Student: How does a binder grip a surface that mixes acidic and basic side chains with exposed nonpolar ones?

Tutor: It has to cover the greasy parts without leaving buried charges unpartnered. That is the problem on this pentapeptide repeat-containing protein from Actinomycetota. All the structures and binding effects we discuss are computed predictions, not measurements.

Student: The target sequence is: MTTDVTGRRFAGEDWYARELVGERFVDCELVDVDLTEATITDCAFEGTRFRNVRLNAARLERTRLTGCTFEGSSFFDATLVGCKLTGSELVGCTLLPLTVEGGDWSYVSLRQADLRRLELTEVNLEEADLTEADLTGAAIHSCRMARAVLRGVVMRGASLVGSDLAGIQLAEVDLRGVTIDLAQAALVAESLGATVV

The starting binder, a nanobody, is: EVQLVESGGGLVQAGGSLRLSCAASGSITNSNRMRWYRQAPGKQRELVASIVGRGNTGYVDSVKGRFTISRDNAENTLYLQMNSLKPEDTAVYYCWDQNWSSGGKEYWGQGTQVTVSS

Folding the sequences together gives this model.
Amino acid sequence: MTTDVTGRRFAGEDWYARELVGERFVDCELVDVDLTEATITDCAFEGTRFRNVRLNAARLERTRLTGCTFEGSSFFDATLVGCKLTGSELVGCTLLPLTVEGGDWSYVSLRQADLRRLELTEVNLEEADLTEADLTGAAIHSCRMARAVLRGVVMRGASLVGSDLAGIQLAEVDLRGVTIDLAQAALVAESLGATVV
Amino acid sequence: EVQLVESGGGLVQAGGSLRLSCAASGSITNSNRMRWYRQAPGKQRELVASIVGRGNTGYVDSVKGRFTISRDNAENTLYLQMNSLKPEDTAVYYCWDQNWSSGGKEYWGQGTQVTVSS
């Protein structure tokens, strides 16, 4: 039986180390909620706003966070396994360190986010907005990144090996110090007007 | 089984520095997620700092800019450099380790006391 919560506001609540299983929150608002060390499994948060929410050391597994807004919230040392963040927006959030295993982050907005040394493998980042994000030293390997927005991104020391970069405006990205593979090098050359044979 | 042994605690005046070490009995690799926790008298244990992967680090707000977590995989040792110490940093500091490649078991150290006098 799925537990559904619709249109509710939770303010200042202490959910430290709480275990949430199979719960669904639709159009809810969490303000100043402490989810530090919480375990969130098979849950859904749809169209939900998180303002100043602490997910420090929380573990989220197979959880949907779709169309959500996170403002001033913390994912410090959180673990996200197989989570769906499609269409969510993260503003002023603490995102490091973060452990991520797979998942669908398509259409996520991470504008101006601090993502230094973040490690992502096999994550769907199609159409993600990373405008002005700091990816210094990040490893983004084997990710789907087609048509992601990288305007103004800082990537010195990053590695993109194995990731799908189709449709990204690569001529406008500073690739100095970035590790790429041969297929990606061809896309870079094409973005500069070359024909690759 | 992994054993964790903390050292480097002690009594220090406010504004001073201490460096904590945590020696692990097993191998530490980039598959280990490691943390420092602390517990002040009468309070719940709290997360202080974390290091994961190839050196992705983070800190709770109360210690940002003052504490630095690091590790040396070749020496199987985790460190916490604590600068500009304040009386509110007084606590027993615990090392914590979890290795995902070995089933995700969690290991705790016995703790080392840090006391900061005003």
């Amino acid at each position: 039986m799925t537990t559904d919560v619709t249109g509710r506001r939770f303010a200042g609540e202490d959910w430290y180390a709480r275990e949430l299983v199979g719960e669904r929150f639709v159009d809810c608002e969490l303000v100043d909620v402490d989810l530090t060390e919480a375990t969130i499994t098979d849950c859904a948060f749809e169209g939900t706003r998180f303002r100043n929410v602490r997910l420090n050391a929380a573990r989220l597994e197979r959880t949907r966070l779709t169309g959500c807004t996170f403002e001033g919230s913390s994912f410090f040392d959180a673990t996200l396994v197989g989570c769906k963040l499609t269409g969510s927006e993260l503003v002023g959030c603490t995102l490091l360190p973060l452990t991520v295993e797979g998942g669908d982050w398509s259409y996520v907005s991470l504008r101006q986010a601090d993502l230094r040394r973040l490690e992502l493998t096999e994550v769907n980042l199609e159409e993600a907005d990373l405008t002005e994000a700091d990816l210094t030293g990040a490893a983004i390997h084997s990710c789907r990144m087609a048509r992601a927005v990288l305007r103004g991104v800082v990537m010195r020391g990053a590695s993109l090996v194995g990731s799908d970069l189709a449709g990204i405006q690569l001529a406008e990205v500073d690739l100095r110090g970035v590790t790429i593979d041969l297929a990606q090098a061809a896309l870079v050359a094409e973005s500069l007007g070359a024909t690759v044979v | 089984e992994v054993q964790l042994v903390e050292s480097g605690g002690g009594l220090v005046q406010a504004g001073g520095s201490l460096r904590l070490s945590c020696a692990a009995s097993g191998s530490i690799t980039n598959s280990n997620r490691m943390r420092w926790y602390r517990q002040a008298p009468g309070k719940q244990r709290e997360l202080v700092a974390s290091i994961v992967g190839r050196g992705n680090t983070g800190y709770v707000d109360s210690v940002k800019g003052r504490f630095t977590i690091s590790r040396d995989n070749a020496e199987n040792t985790l460190y916490l450099q604590m600068n500009s110490l304040k009386p509110e940093d007084t606590a027993v500091y615990y090392c914590w380790d979890q290795n995902w490649s070995s089933g995700g078991k969690e290991y705790w150290g016995q703790g080392t006391q840090v006391t900061v006098s005003s």

Tutor: Numbering runs sequentially along each chain, not by an antibody scheme. The starting design has no dependable position on the target, and it is our first running best.

Student: Is phenylalanine in place of both Val52 and Asn56, in the binder's CDR2, likely to harm binding?

Tutor: Yes, it is predicted to be harmful. Neither design docks convincingly, so contacts cannot explain why, and neither substitution can be blamed alone.

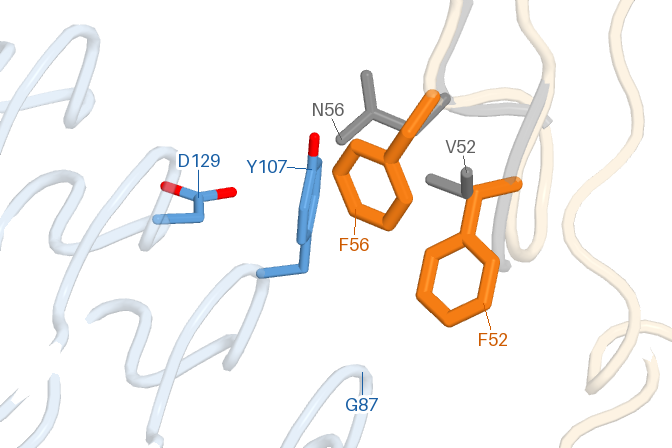
Phenylalanines at binder positions 52 and 56, with the old binder overlaid on the new pose, old side chains gray, new ones orange, and target Gly87, Tyr107 and Asp129 blue. These views use one predicted model apiece and draw its polar contacts as dashes; the text follows the consensus of the predictions, so the two can differ.

Student: Does binding survive histidine in place of Arg35, in CDR1, intact?

Tutor: No, predicted binding weakens. Histidine is shorter and mostly uncharged, but with both placements uncertain, I cannot point to a lost contact.

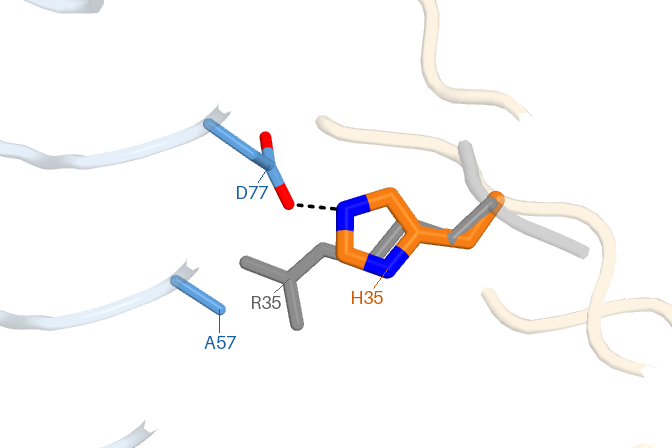
Histidine in place of Arg35, with target Ala57 and Asp77.

Student: How would you tag the mutant with serine in place of Asn56: better, worse or tie?

Tutor: Better, by prediction, and it becomes the running best. A credible pose emerges, with Ser56 resting against the target's Arg117. The smaller side chain may let CDR2 settle closer.

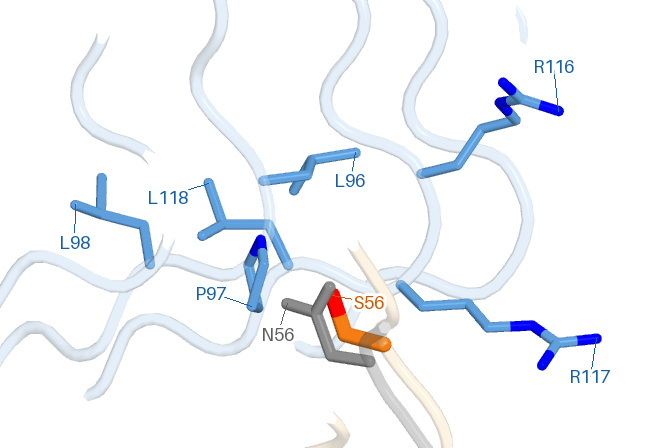
Serine in place of Asn56, with target Pro97, Arg116 and Arg117.

Student: With threonine in place of Val52, would binding suffer?

Tutor: Yes, it is expected to suffer badly. Val52 lies against the target's Pro97, and the mutant loses its defined pose. Threonine has nearly valine's shape but trades a methyl for a hydroxyl, which probably suits the nonpolar proline ring poorly.

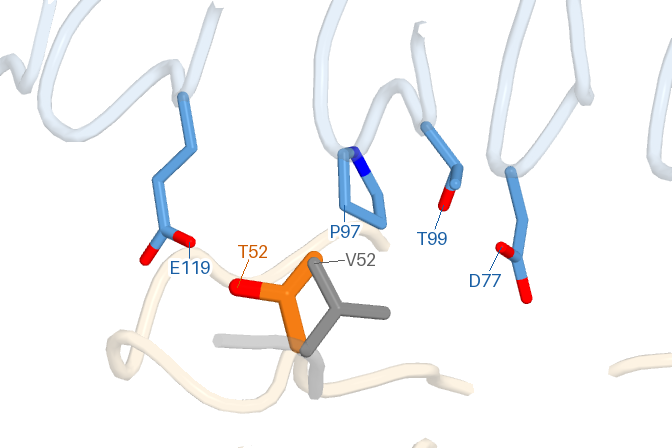
Threonine in place of Val52, overlaid on the earlier pose, with target Pro97 and Thr99.

Student: Is methionine in place of Ser50, in CDR2, likely to be harmful?

Tutor: Yes, very harmful in the prediction. Ser50 hydrogen-bonds to the target's Asp77 and sits against both it and Pro97. The mutant has no reliable placement, plausibly because methionine lacks the hydroxyl and needs more room.

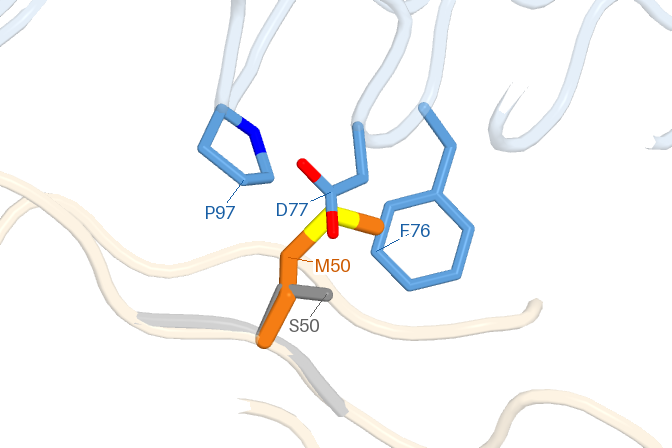
Methionine in place of Ser50, overlaid on the earlier pose, with target Asp77 and Pro97.

Student: Does binding survive arginine in place of Gly53, in CDR2?

Tutor: No, modelled binding weakens sharply. Gly53 grazes the target's Glu119, so a salt bridge looks possible, yet the docking becomes uncertain. The loop may need glycine's small size or backbone freedom.

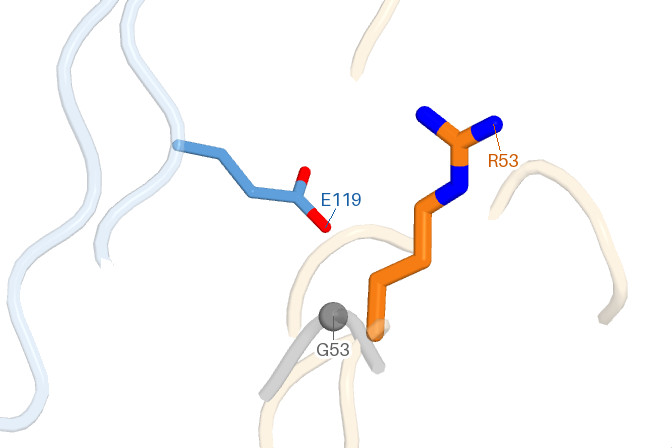
Arginine in place of Gly53, with target Glu119.

Student: Better, worse or tie for glutamine in place of Gly55, in the same loop?

Tutor: Worse, as computed. Gly55 hydrogen-bonds through its backbone to the target's Arg117, and the mutant has no settled pose. Glutamine has the same backbone atoms, but may not adopt the same bend.

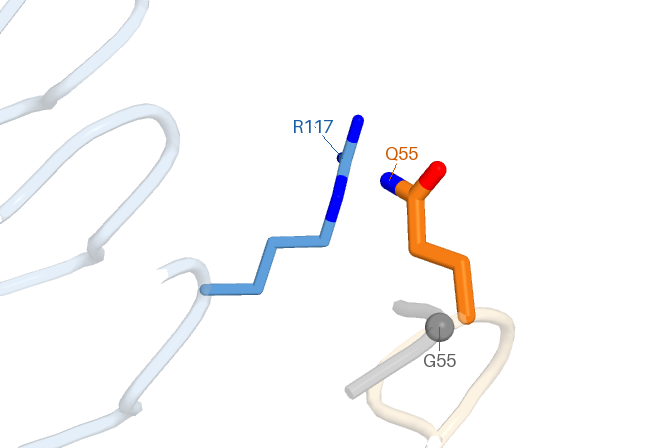
Glutamine in place of Gly55, with target Arg117.

Student: Would binding suffer with asparagine in place of Val52?

Tutor: Yes, heavily, the prediction says. Valine's contact with the target's Pro97 gives way to an uncertain placement. Two polar replacements now suggest that this spot favors a nonpolar side chain.

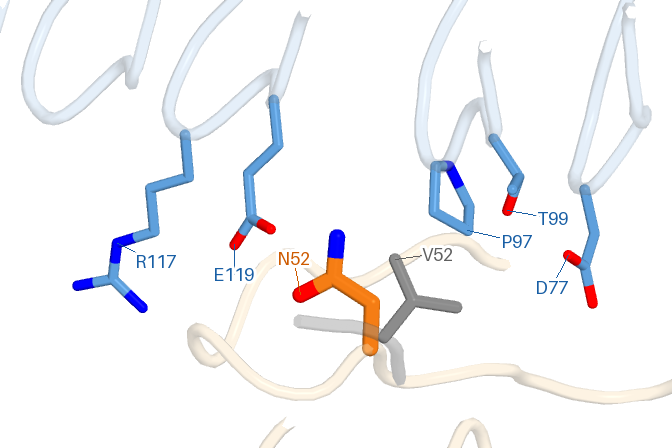
Asparagine in place of Val52, overlaid on the earlier pose, with target Pro97 and Glu119.

Student: Is aspartate in place of Ser56 likely to do harm?

Tutor: Yes, great harm is predicted. Serine leans on the target's Arg117, but aspartate yields no trustworthy pose despite their opposite charges. It resembles the original asparagine in size, so space may be tight, and burying its charge could add a cost.

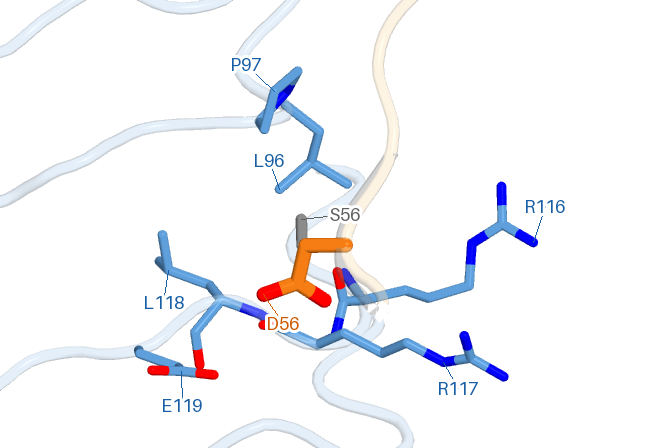
Aspartate in place of Ser56, overlaid on the earlier pose, with target Pro97, Arg117 and Glu119.

Student: Does binding come through tyrosine in place of Arg33, in CDR1, intact?

Tutor: No, it is expected to weaken greatly. Arg33 makes a salt bridge with the target's Asp77 and a hydrogen bond to Thr79, while the mutant cannot be placed reliably. Tyrosine's long, rigid side chain may be unable to aim its hydroxyl at those partners.

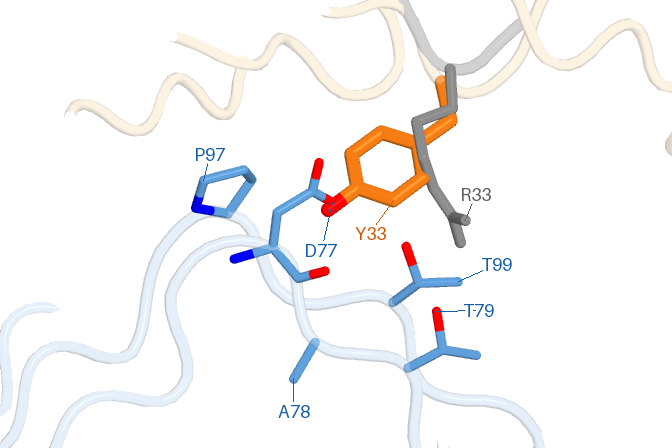
Tyrosine in place of Arg33, overlaid on the earlier pose, with target Asp77 and Thr79.

Student: Which tag fits glutamine in place of Gly58, in CDR2?

Tutor: Worse, by a wide predicted margin. Gly58 skims the target's Phe76, Leu96 and Pro97, and with glutamine the pose is no longer clear. A long polar side chain probably crowds that nonpolar patch.

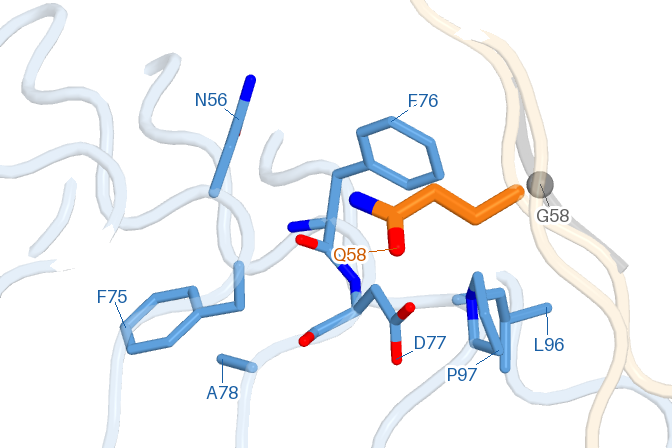
Glutamine in place of Gly58, overlaid on the earlier pose, with target Phe76, Leu96 and Pro97.

Student: With arginine in place of Gly55 and glutamate in place of Tyr59, both in CDR2, would binding suffer?

Tutor: Yes, severely, as modelled. Gly55 bonds to the target's Arg117 and Tyr59 brushes Phe76, but the mutant lacks a convincing pose. Like charges meeting at Arg117 could hurt, as could an acid beside Phe76; the two effects cannot be separated.

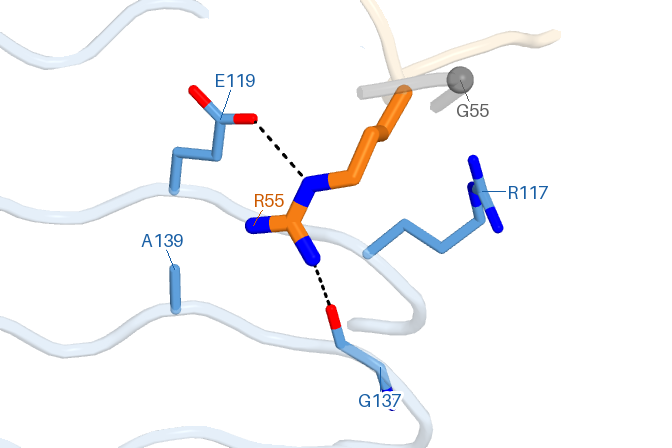
Arginine in place of Gly55, with target Arg117 and Glu119.

Student: Is phenylalanine in place of Ser50, with leucine in place of Gly55, likely to be harmful?

Tutor: Yes, the predicted damage is large. The original residues hydrogen-bond to the target's Asp77 and Arg117 respectively, and no firm placement remains. Both positions have already fared poorly with larger residues, so either could be responsible.

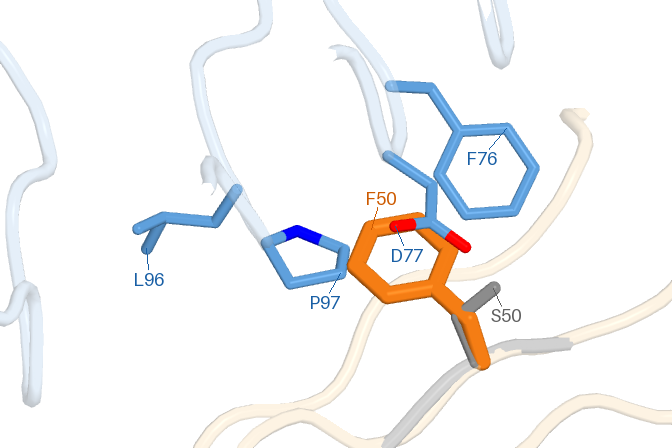
Phenylalanine in place of Ser50, overlaid on the earlier pose, with target Asp77 and Pro97.

Student: Does binding survive leucine in place of Thr57, in CDR2?

Tutor: Yes, and it is predicted to improve, so leucine joins Ser56 in the running best. Both old and new residues touch the target's Leu96 and Pro97 only lightly. Leucine may suit those nonpolar neighbors, but the contacts do not explain the gain.

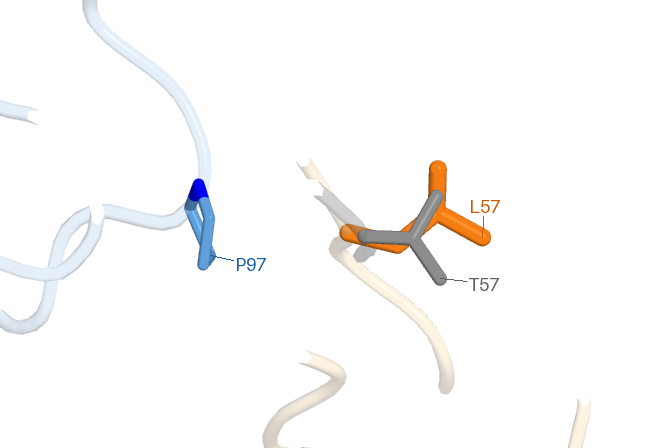
Leucine in place of Thr57, with target Pro97.

Student: How would you tag aspartate in place of Asn30, in CDR1, together with isoleucine in place of Arg54, in CDR2?

Tutor: Better, in the prediction, and both enter the running best. Position 30 makes no lasting target contact either way. Arg54 lies against the target's Glu119 and bonds to it through the backbone; Ile54 lies against both Glu119 and Arg117, with a backbone hydrogen bond to Arg117. The binder's Ser56 also gains contact with Pro97. Removing a positive charge near Arg117 may help, though neither substitution can take the credit alone.

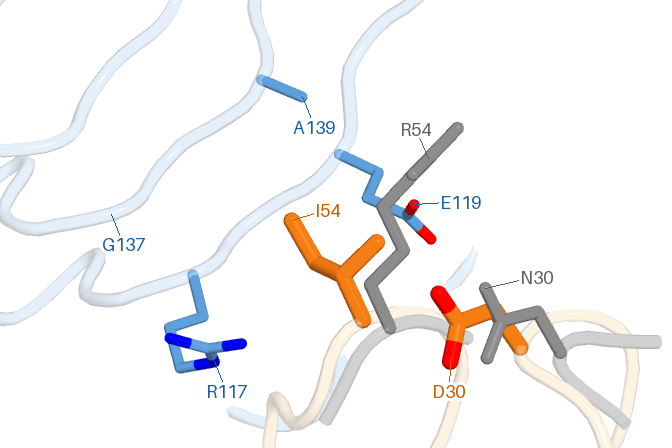
Isoleucine in place of Arg54 and aspartate in place of Asn30, with target Arg117 and Glu119.

Student: Would binding suffer with asparagine in place of Gly55?

Tutor: Yes, a steep drop is predicted. Gly55 now only brushes the target's Arg117, yet replacing it leaves the docking unresolved. Even asparagine, which often stands in for glycine in turns, seems not to fit this loop.

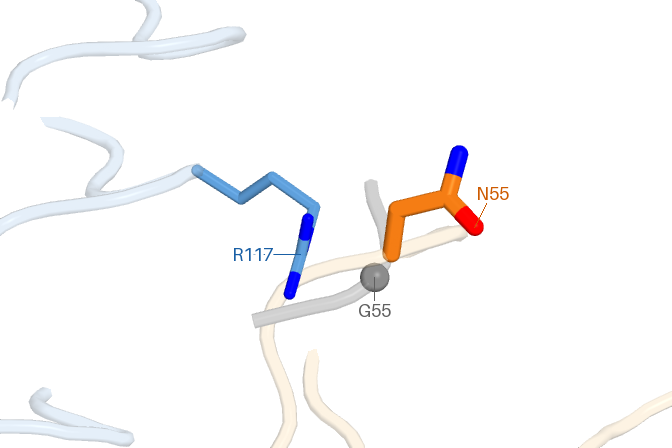
Asparagine in place of Gly55, with target Arg117.

Student: On this running best, is arginine in place of Gly53 likely to be harmful?

Tutor: Yes, again very harmful as computed. Glycine's light touch on the target's Glu119 gives way to no dependable pose. Arg54 is gone now, so repulsion between adjacent binder arginines cannot be the whole explanation.

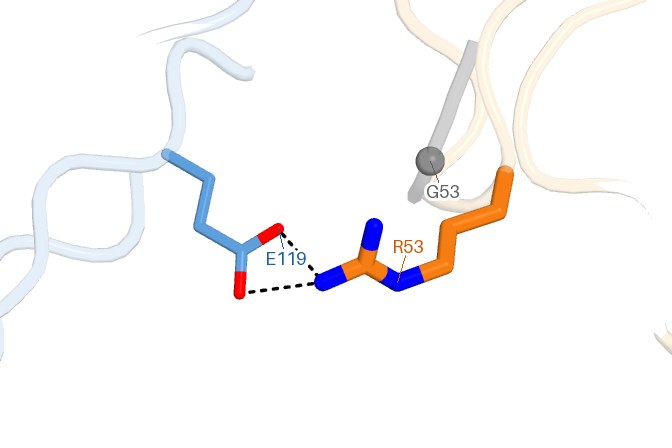
Arginine in place of Gly53, with target Glu119.

Student: Does binding survive histidine in place of Arg33 intact?

Tutor: Yes, and predicted binding improves, making this the running best. Arg33 has a salt bridge to the target's Asp77 and hydrogen bonds to Thr79 and Thr99; histidine makes just a hydrogen bond to Asp77. Those losses do not explain a gain, but a compact donor may fit where tyrosine does not.

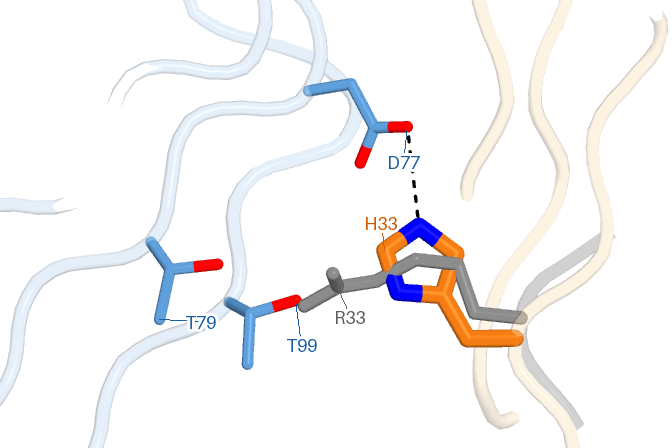
Histidine in place of Arg33, with target Asp77, Thr79 and Thr99.

Student: Which design is best overall?

Tutor: This one, carrying Asp30, His33, Ile54, Ser56 and Leu57. It has a well-defined modelled interface and is predicted to bind far better than the start. Its sequence is: EVQLVESGGGLVQAGGSLRLSCAASGSITDSNHMRWYRQAPGKQRELVASIVGIGSLGYVDSVKGRFTISRDNAENTLYLQMNSLKPEDTAVYYCWDQNWSSGGKEYWGQGTQVTVSS

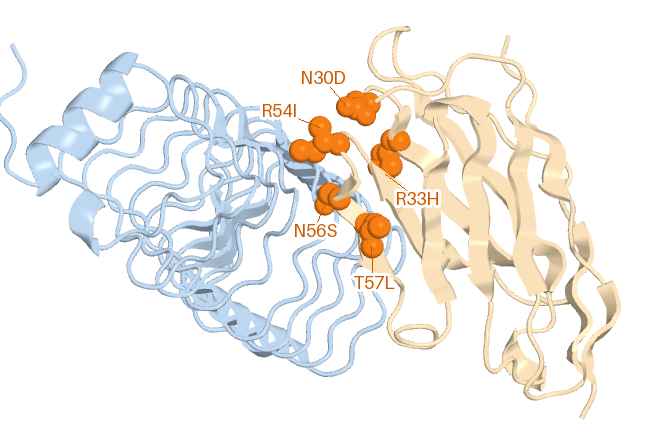
The final complex, with the target pale blue, the binder pale orange and side chains that differ from the start as orange spheres.

Student: So what does this target want from a binder?

Tutor: The predictions favor polar partners around the target's Asp77: hydrogen bonds from the binder's His33 and Ser50, and a salt bridge from Arg35. The target's Pro97 is best met by compact, nonpolar Val52 and small, neutral Ser56, with Leu57 nearby. Along the target's Arg117 and Glu119, Ile54 supplies packing and backbone hydrogen bonds.

The binder's framework adds Leu47 against Phe76 and Asp77, and Gln44 against Tyr16, while CDR3's Trp100 rests on Thr99, though no mutant probes these three.

On the binder, the predictions favor keeping glycine at 53, 55 and 58, and avoiding bulk at 50, polar residues at 52, tyrosine at 33 and aspartate at 56. An opposite charge nearby on the target is not enough reason to add a charged side chain.